# A nanobody against the surface loops of a RidA family protein

The starting design is a nanobody that lays its CDR3 across several loops of its target, a RidA family protein from the Terrabacteria group, with CDR2 and part of the framework resting alongside. The structures and the effects on binding described here all come from computation, so they are plausible estimates and not measurements.

Target: MAKKVIMVPTALPGVPYSPAIKAGDYIFVSGQVGHVDSQGNKLEGVEAQTKQVLDNMKRVLEAAGASMDDVVKATVFLVKAEDFSKMNEVYKTYFTRDLPARSTVIVAALARPEIVVEIEGIAYRS

Starting nanobody: QVQLVESGGGLVQPGGSLRLSCAASGFTFSDSIMTWVRQAPGKGPEWIATILDSGRTYYDDSTKGRFTISRDNAKNTLYLQMTSLKPEDTALYYCAKMRDDGFYNYPFDFDYRGPGTQVTVSS

Structure prediction before any mutation:
């Protein structure tokens, strides 16, 4: 079975990647960022951005027929080590059972300076 | 020094047509990805249509078939042809230049946007 592109209504068309790809039972979710909310307002700080990131991931998974409970791996990219605990406080409200495997890394930069957190995920749904 | 200036809005009866223009300067228009967005008072912004530098177009489902995005690279001008207008189309319409860095976000994370032109559809 060939891979399938998962589209969401809020995705900007014409960028050189997909919101997610379904390949067999796996769903690969592109890295989500959260510096702008669904109303176009700028969001500052790791707590607000983590919330928006995870809301975006939830929306993408729902478009694929899955949910946050289907996530088996998450990778968290932060730019500041001191943001780790603040990110965790928000993150743990989205993953409450059978927690996904996780990597958390501090990177030199993300794609734009106002972005302080990015999270990608892999979901499994048979 | 980027400028986007919309024109062509106004008052129109239901079923009518309008053509919006967006005059662009201060950047290489032919290389840009351009978008139309509208916003009614008290509501969040709504993405309408996007046109790539290649000319490929994408439309929101609610206006597909009634609205047509186009560009004239020789005149540095973006257009939105609107037909079969309805009262729910009443909004401030603005054009936007999307960011060049290839990073996807929400359709409202613009590089630059114009001040908009008002479209009012009333019976």
């Amino acid at each position: 079975m060939a891979k399938k592109v998962i589209m969401v209504p809020t995705a900007l068309p014409g960028v050189p990647y997909s919101p997610a790809i379904k390949a067999g039972d796996y769903i690969f979710v592109s890295g989500q960022v959260g510096h702008v909310d669904s109303q176009g307002n700028k969001l500052e700080g790791v707590e607000a951005q983590t919330k928006q990131v995870l809301d975006n991931m939830k929306r993408v998974l729902e478009a694929a027929g899955a949910s946050m409970d289907d996530v088996v791996k998450a990778t968290v990219f932060l730019v500041k080590a001191e943001d780790f605990s603040k990110m965790n406080e928000v993150y743990k409200t989205y993953f409450t059972r059978d927690l996904p495997a996780r990597s958390t890394v501090i990177v030199a930069a993300l794609a734009r300076p106002e972005i302080v957190v990015e999270i990608e995920g892999i979901a499994y749904r048979s | 020094q980027v400028q986007l200036v919309e024109s062509g809005g106004g008052l129109v009866q239901p079923g009518g047509s309008l053509r919006l223009s967006c005059a662009a300067s201060g950047f290489t228009f032919s290389d840009s990805i351009m978008t139309w967005v509208r916003q009614a008072p008290g509501k969040g912004p709504e993405w309408i249509a996007t046109i790539l530098d290649s000319g490929r177009t994408y439309y929101d489902d609610s206006t597909k078939g009634r609205f047509t995005i186009s560009r004239d690279n020789a005149k540095n001008t973006l257009y939105l042809q609107m037909t079969s207008l309805k009262p729910e189309d009443t909004a401030l319409y603005y054009c936007a230049k999307m960011r060049d860095d290839g990073f996807y976000n929400y359709p409202f994370d613009f590089d630059y946007r114009g001040p908009g032109t008002q479209v009012t559809v009333s019976s």

Numbering runs sequentially along each chain, with no antibody scheme. On the target's loop from P9 to Y17, binder W47 and Y58 rest on P13, L52 on G14, M98 on L12 and P107 on T10, while the backbone of Y104 hydrogen-bonds to Y17. Binder F103 covers a hydrophobic patch of target V33, A111 and I115, and binder Y106 hydrogen-bonds to target Q52 and N56. Target R112 forms salt bridges with binder D101 and D109 and also lies against binder R99. Framework residues G44 and P45 meet target Q39.

## CDR3 and the surroundings of target R112

The first variant, R99Y, ranks higher than the starting design. Binder R99 packs against target R112, placing two positive charges close together. Tyrosine keeps that packing with a neutral ring, a good partner for a flat guanidinium group, so relief of repulsion is the likely benefit. Binder Y106 also gains contact with target S38. This variant becomes the template, the best design so far, on which further substitutions are made.

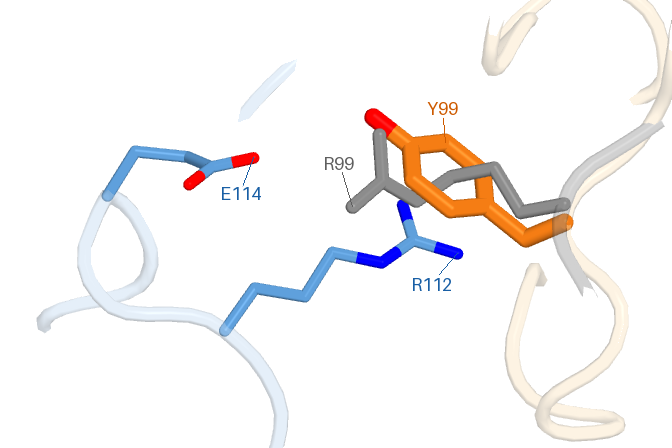
R99Y beside target R112 and E114, with the old side chain in gray, the new one in orange and target residues in blue. These views use one predicted model apiece and draw its polar contacts as dashes; the text follows the consensus of the predictions, so the two can differ.

Y99N/D101Y/Y104D ranks far lower than the template. It removes the binder's ring against target R112, the D101 salt bridge to that same arginine, and the Y104 ring that rests on target V15. The variant cannot be placed reliably, so its new contacts are unknown. Weakening the surroundings of R112 is a plausible cause, but the substitutions cannot be judged separately.

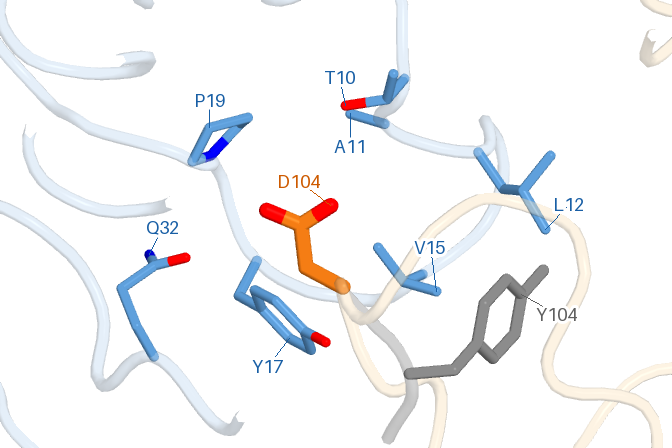
Y104D, with the variant laid onto the template's pose, near target T10, A11, L12, V15, Y17, P19 and Q32.

For Y58F/Y99G/P107Y, the predicted effect is negative. Binder position 58, which lies on target P13, loses only a hydroxyl. Position 99 loses its whole side chain against target R112, and the compact proline on target T10 gives way to a bulky ring. Gaining a glycine and losing a proline could also loosen CDR3, though no dependable pose emerges to show what matters most.

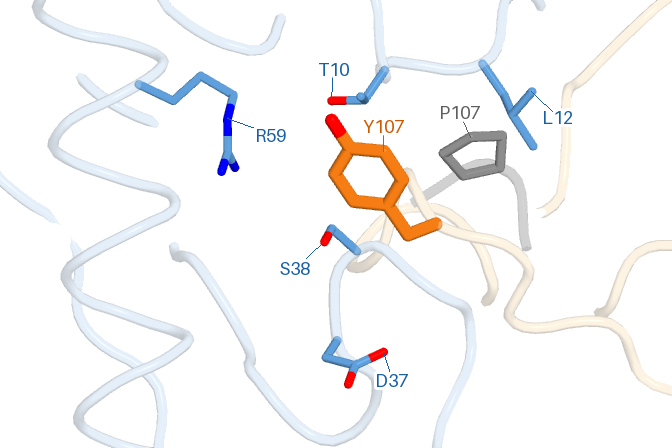
P107Y, superimposed on the template's pose, with target T10, L12, D37, S38 and R59.

D109E is predicted to be harmful. The binder's aspartate hydrogen-bonds to target H35, packs against H35 and V36, and pairs with R112. Glutamate keeps the charge and adds just one methylene, yet the nanobody's placement becomes uncertain. This suggests that the site needs a carboxylate at a particular reach.

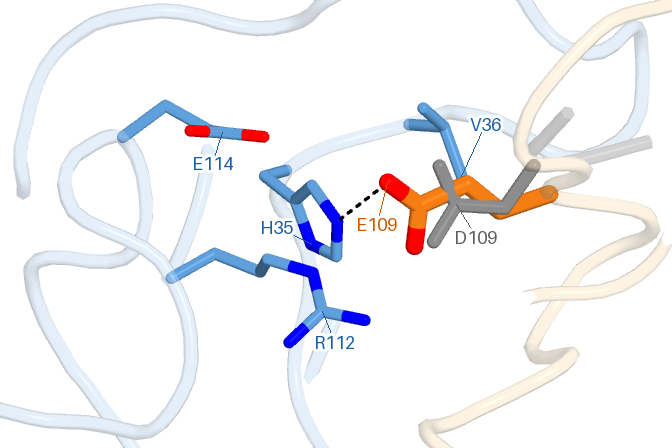
D109E with target H35, V36, R112 and E114.

## Along the target loop from L12 to Y17

G102L leaves the ranking about where it was. Binder G102 only grazes target V15, P16 and Y17, whereas leucine packs against L12 and V15 and hydrogen-bonds to Y17 through its backbone. Binder F103 gains packing with target R112, and binder Y104 reaches target V8 and forms a main-chain hydrogen bond with L12. Binder Y106, however, loses target T10 and S38. The gains and losses may cancel, and the template keeps its glycine.

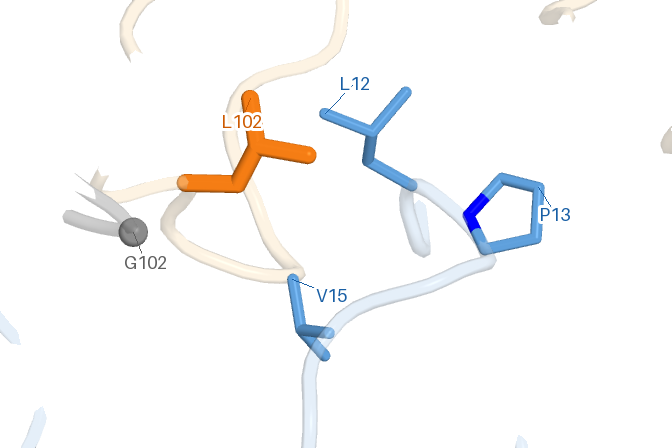
G102L near target L12, P13 and V15, with the old binder laid onto the new pose.

In CDR2, L52Y has a positive predicted effect. Both side chains rest on target G14, but tyrosine adds a hydrogen bond to the backbone of target P13. A proline-glycine stretch offers no polar side chains, so its main chain is the available partner, and reaching it while keeping the packing probably explains the gain. The template now carries L52Y and R99Y.

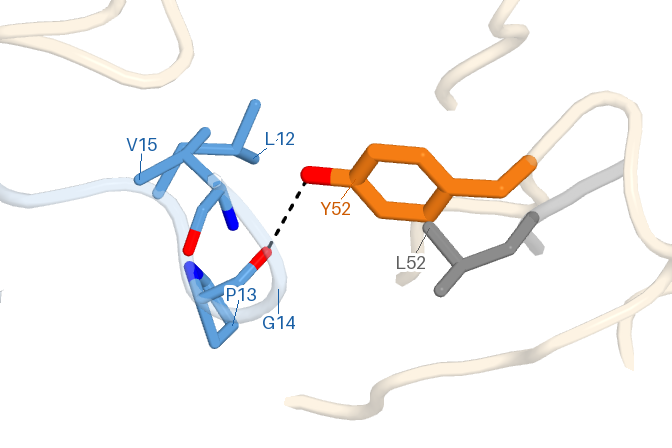
L52Y beside target L12, P13, G14 and V15.

Y104I ranks about level with this template. The binder's tyrosine lies on target L12 and V15, with its backbone bonded to Y17, while isoleucine only brushes target Y17 and R112. Losing those contacts costs surprisingly little, which suggests that the ring contributes modestly in this arrangement of CDR3. The substitution is not carried forward.

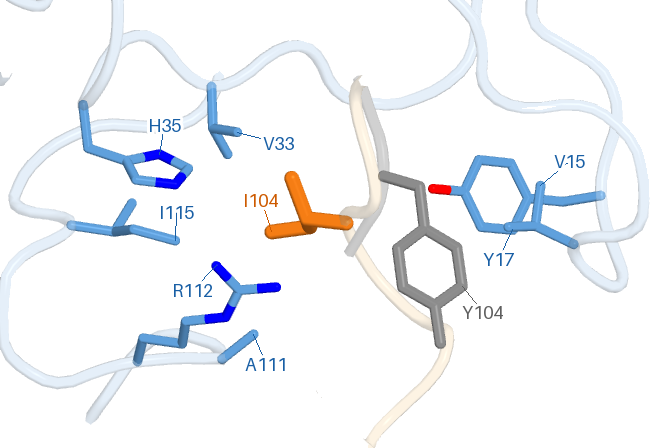
Y104I among target V15, Y17, V33, H35, A111, R112 and I115.

## CDR3 between target H35 and T10

With D109W, the design ranks lower. The aspartate's interactions with target H35, V36 and R112 disappear, and tryptophan lies against target G40 as the nanobody shifts. Binder I33 now touches target L12, and binder V37 and P45 touch target P9. Meanwhile, binder P45, Y52 and Y99 lose their packing against target Q39, G14 and R112, respectively. Together with D109E, this points to a position that needs both short reach and negative charge.

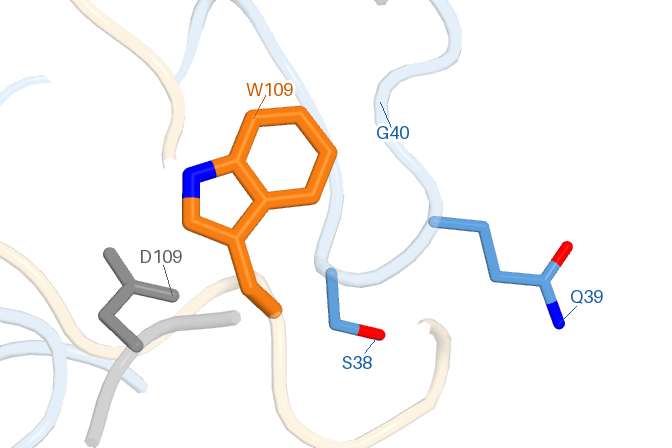
D109W near target S38, Q39 and G40, with the old binder laid onto the new pose.

G102L/F103G/P107R is predicted to be helpful. Where binder P107 touches only target T10, arginine runs along P9, T10, A11 and L12. It hydrogen-bonds to the backbone of P9 and A11, and its own main chain pairs with that of T10. A long side chain rich in hydrogen-bond donors is well suited to a loop's exposed carbonyls.

The middle of CDR3 also rearranges. Binder L102 rests on target P16, where glycine only grazed Y17, and the backbone at position 103 now bonds to target Y17 instead of R112. Binder Y104 leaves target V15 and takes over the V33, A111 and I115 patch vacated by the phenylalanine. This comparison alone cannot divide the credit, and all three substitutions enter the template.

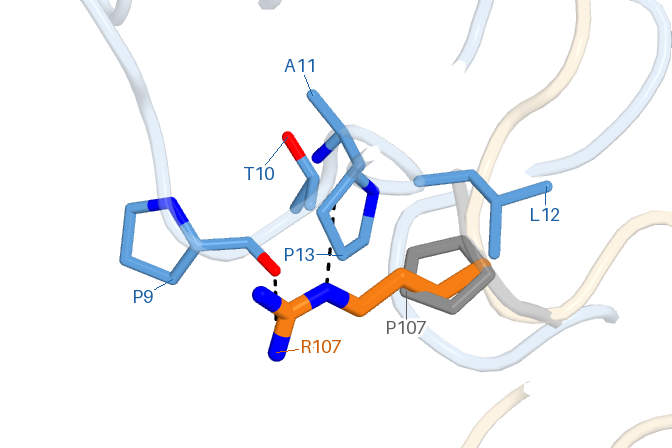
P107R alongside target P9, T10, A11, L12 and P13.

Y52L/L102D/R107V ranks much worse. It undoes the helpful binder tyrosine at target P13 and G14, puts a charge where leucine meets target P16, and replaces the arginine with a side chain unable to hydrogen-bond to target P9 or A11. No reliable pose is obtained. All three changes face the same target loop, so their costs may add up.

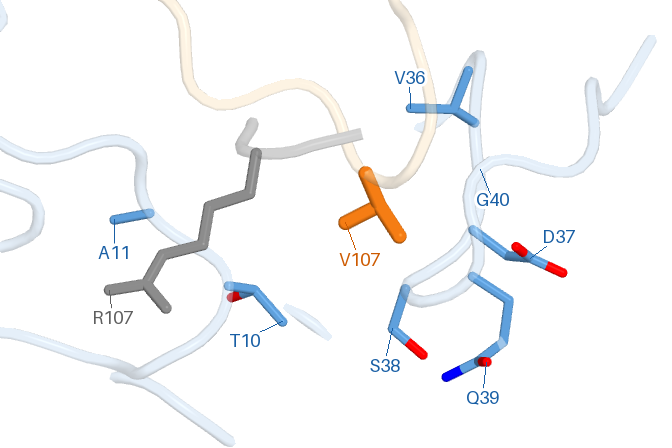
R107V, laid onto the template's pose, with target T10, A11 and V36 through G40.

The predicted effect of R56S/L102G/G103F is roughly neutral. Binder position 56 has no steady contact as either arginine or serine, and the other two substitutions restore starting residues. Binder G102 gives up target P16, while F103 reclaims target V33, A111 and I115 and also contacts H35 and R112. Binder Y104 returns to target L12 and V15.

Either aromatic residue can apparently cover the hydrophobic patch. Because this variant retains binder R107 and holds its rank, the arginine is the likeliest source of the earlier gain, provided R56S is itself neutral. The template stays as it is.

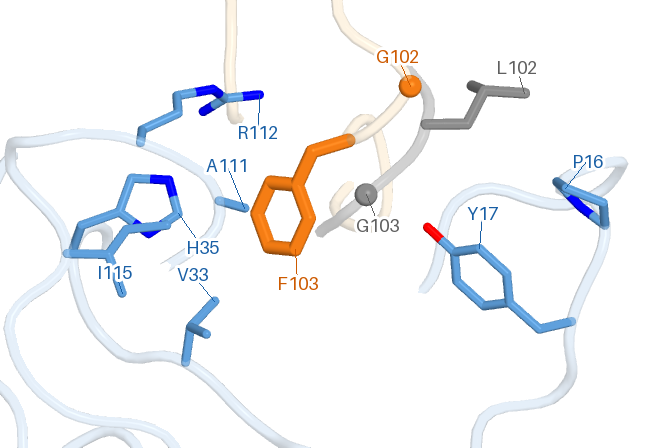
G103F and L102G with target P16, Y17, V33, H35, A111, R112 and I115.

## CDR2 against target L12

T50Y has a strongly negative predicted effect. Binder position 50 packs against target L12 as either threonine or tyrosine, so the contacts do not explain the drop. One possibility is that the much larger ring crowds the space where the target loop meets the nanobody's body.

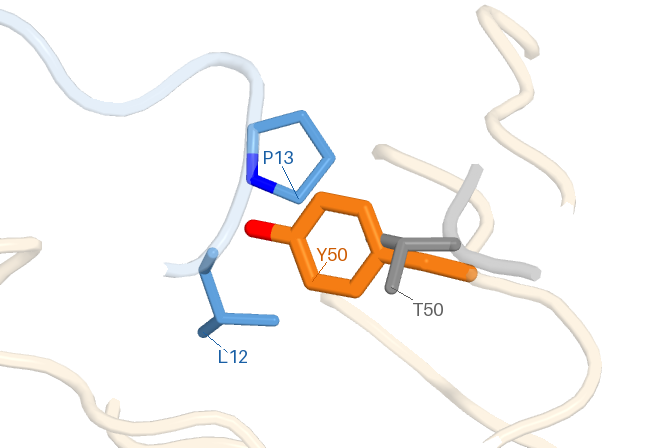
T50Y next to target L12 and P13.

## CDR3 from the hydrophobic patch to its base

Y106V/R107G/F108Y ranks far below the template. There, binder Y106 hydrogen-bonds to target Q32, N56 and the backbone of V33, and also packs against V33. Valine has neither the reach nor the hydroxyl for that role. Glycine removes the binder's side chain along target P9 to L12, and the ring that rests on target Q39 gains a hydroxyl. The losses at 106 and 107 look the more serious chemically, but the variant has no trustworthy placement and none of these changes is tested alone.

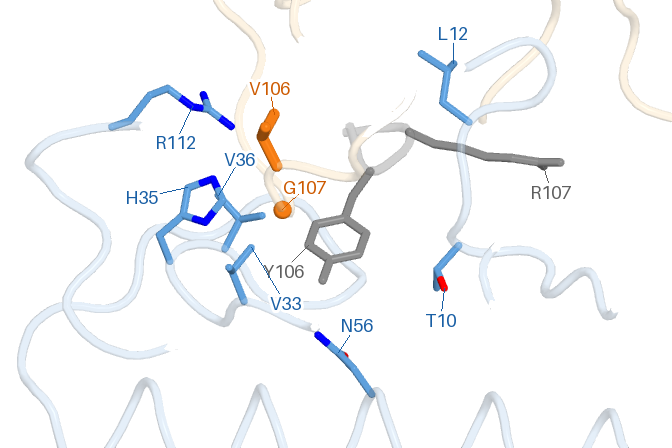
R107G and Y106V, superimposed on the template's pose, with target T10, L12, V33, H35, V36, N56 and R112.

D111E is predicted to be harmless, with no real gain, and is not kept. Neither residue at binder position 111 makes a steady contact with the target. The same exchange is harmful at binder position 109, which shows how much a conservative substitution depends on what the side chain is doing.

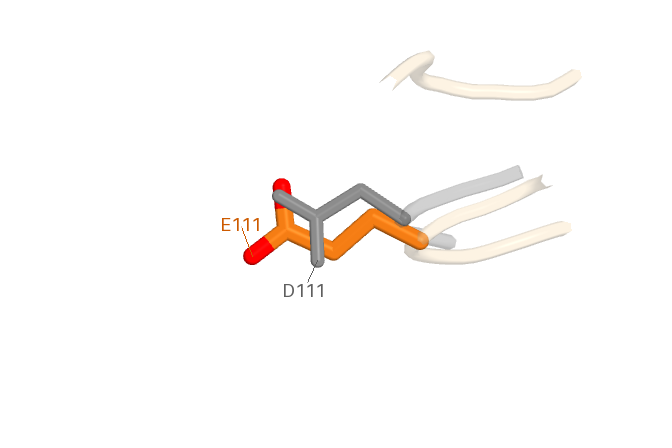
D111E on the binder, with no target residue close enough to be drawn.

Y99H/Y104W/R107S ranks worse than the template. Binder H99 still packs against target R112. At position 104, tryptophan keeps target V33 and engages Y17 and Q32, but gives up the tyrosine's packing against A111, I115 and E118 and its hydrogen bonds with R112 and E118. Binder S107 retains the hydrogen bond to target P9 and the contacts with T10, but no longer reaches A11 or L12. Binder Y106 also loses its bond to target Q32, and binder F108 leaves target Q39. Thinner coverage of both the patch and the loop probably accounts for the decline, with no single substitution clearly responsible.

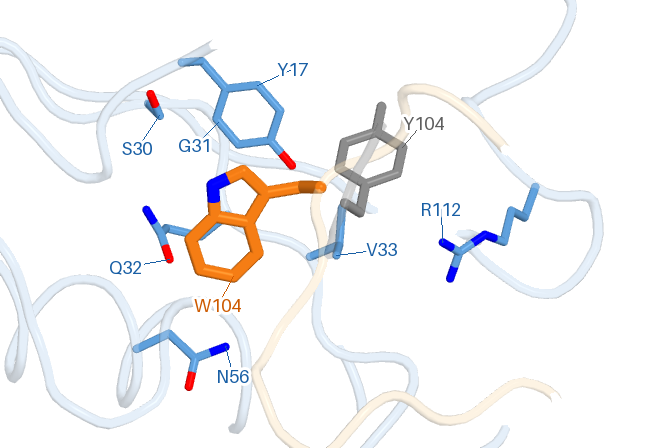
Y104W among target Y17, S30, G31, Q32, V33, N56 and R112.

## The whole interface

The best design overall carries L52Y/R99Y/G102L/F103G/P107R. It ranks far higher than the starting nanobody, and its interface is predicted with confidence.

Final nanobody: QVQLVESGGGLVQPGGSLRLSCAASGFTFSDSIMTWVRQAPGKGPEWIATIYDSGRTYYDDSTKGRFTISRDNAKNTLYLQMTSLKPEDTALYYCAKMYDDLGYNYRFDFDYRGPGTQVTVSS

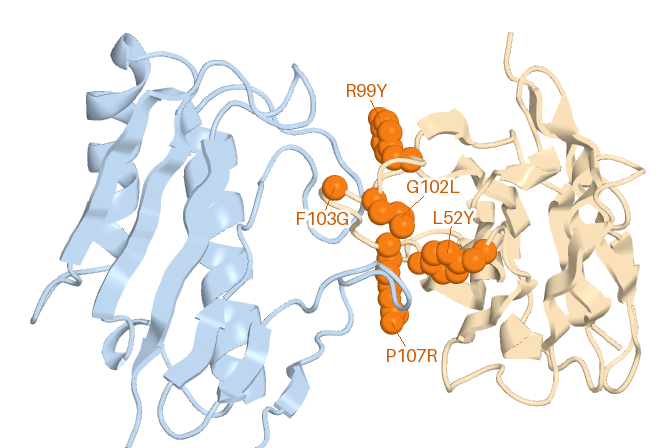
The whole final complex, with the target in pale blue, the binder in pale orange and the side chains that differ from the start as orange spheres.

The predictions favor a binder that engages the backbone of the target's P9 to Y17 loop. That means a long hydrogen-bond donor, arginine, at binder position 107 and a tyrosine at 52. Binder W47 and Y58 support these by packing against target P13, and N105 by pairing its main chain with target L12.

Around target R112, they favor a neutral aromatic residue at binder position 99 and aspartate at 109, which also holds target H35. The patch of target V33, A111 and I115 is served about equally by binder F103, or by Y104 when 102 and 103 are leucine and glycine. Binder Y106 looks worth keeping for its hydrogen bonds to target Q32 and N56, although it is never changed alone.

There is some latitude in the binder, with glycine or leucine at 102, either acid at 111 and apparently serine at 56. For predicted binding, the things to avoid are a positive charge at 99, a bulky ring at 50, a longer or larger residue at 109, and combinations that shorten R107 while disturbing other contacts.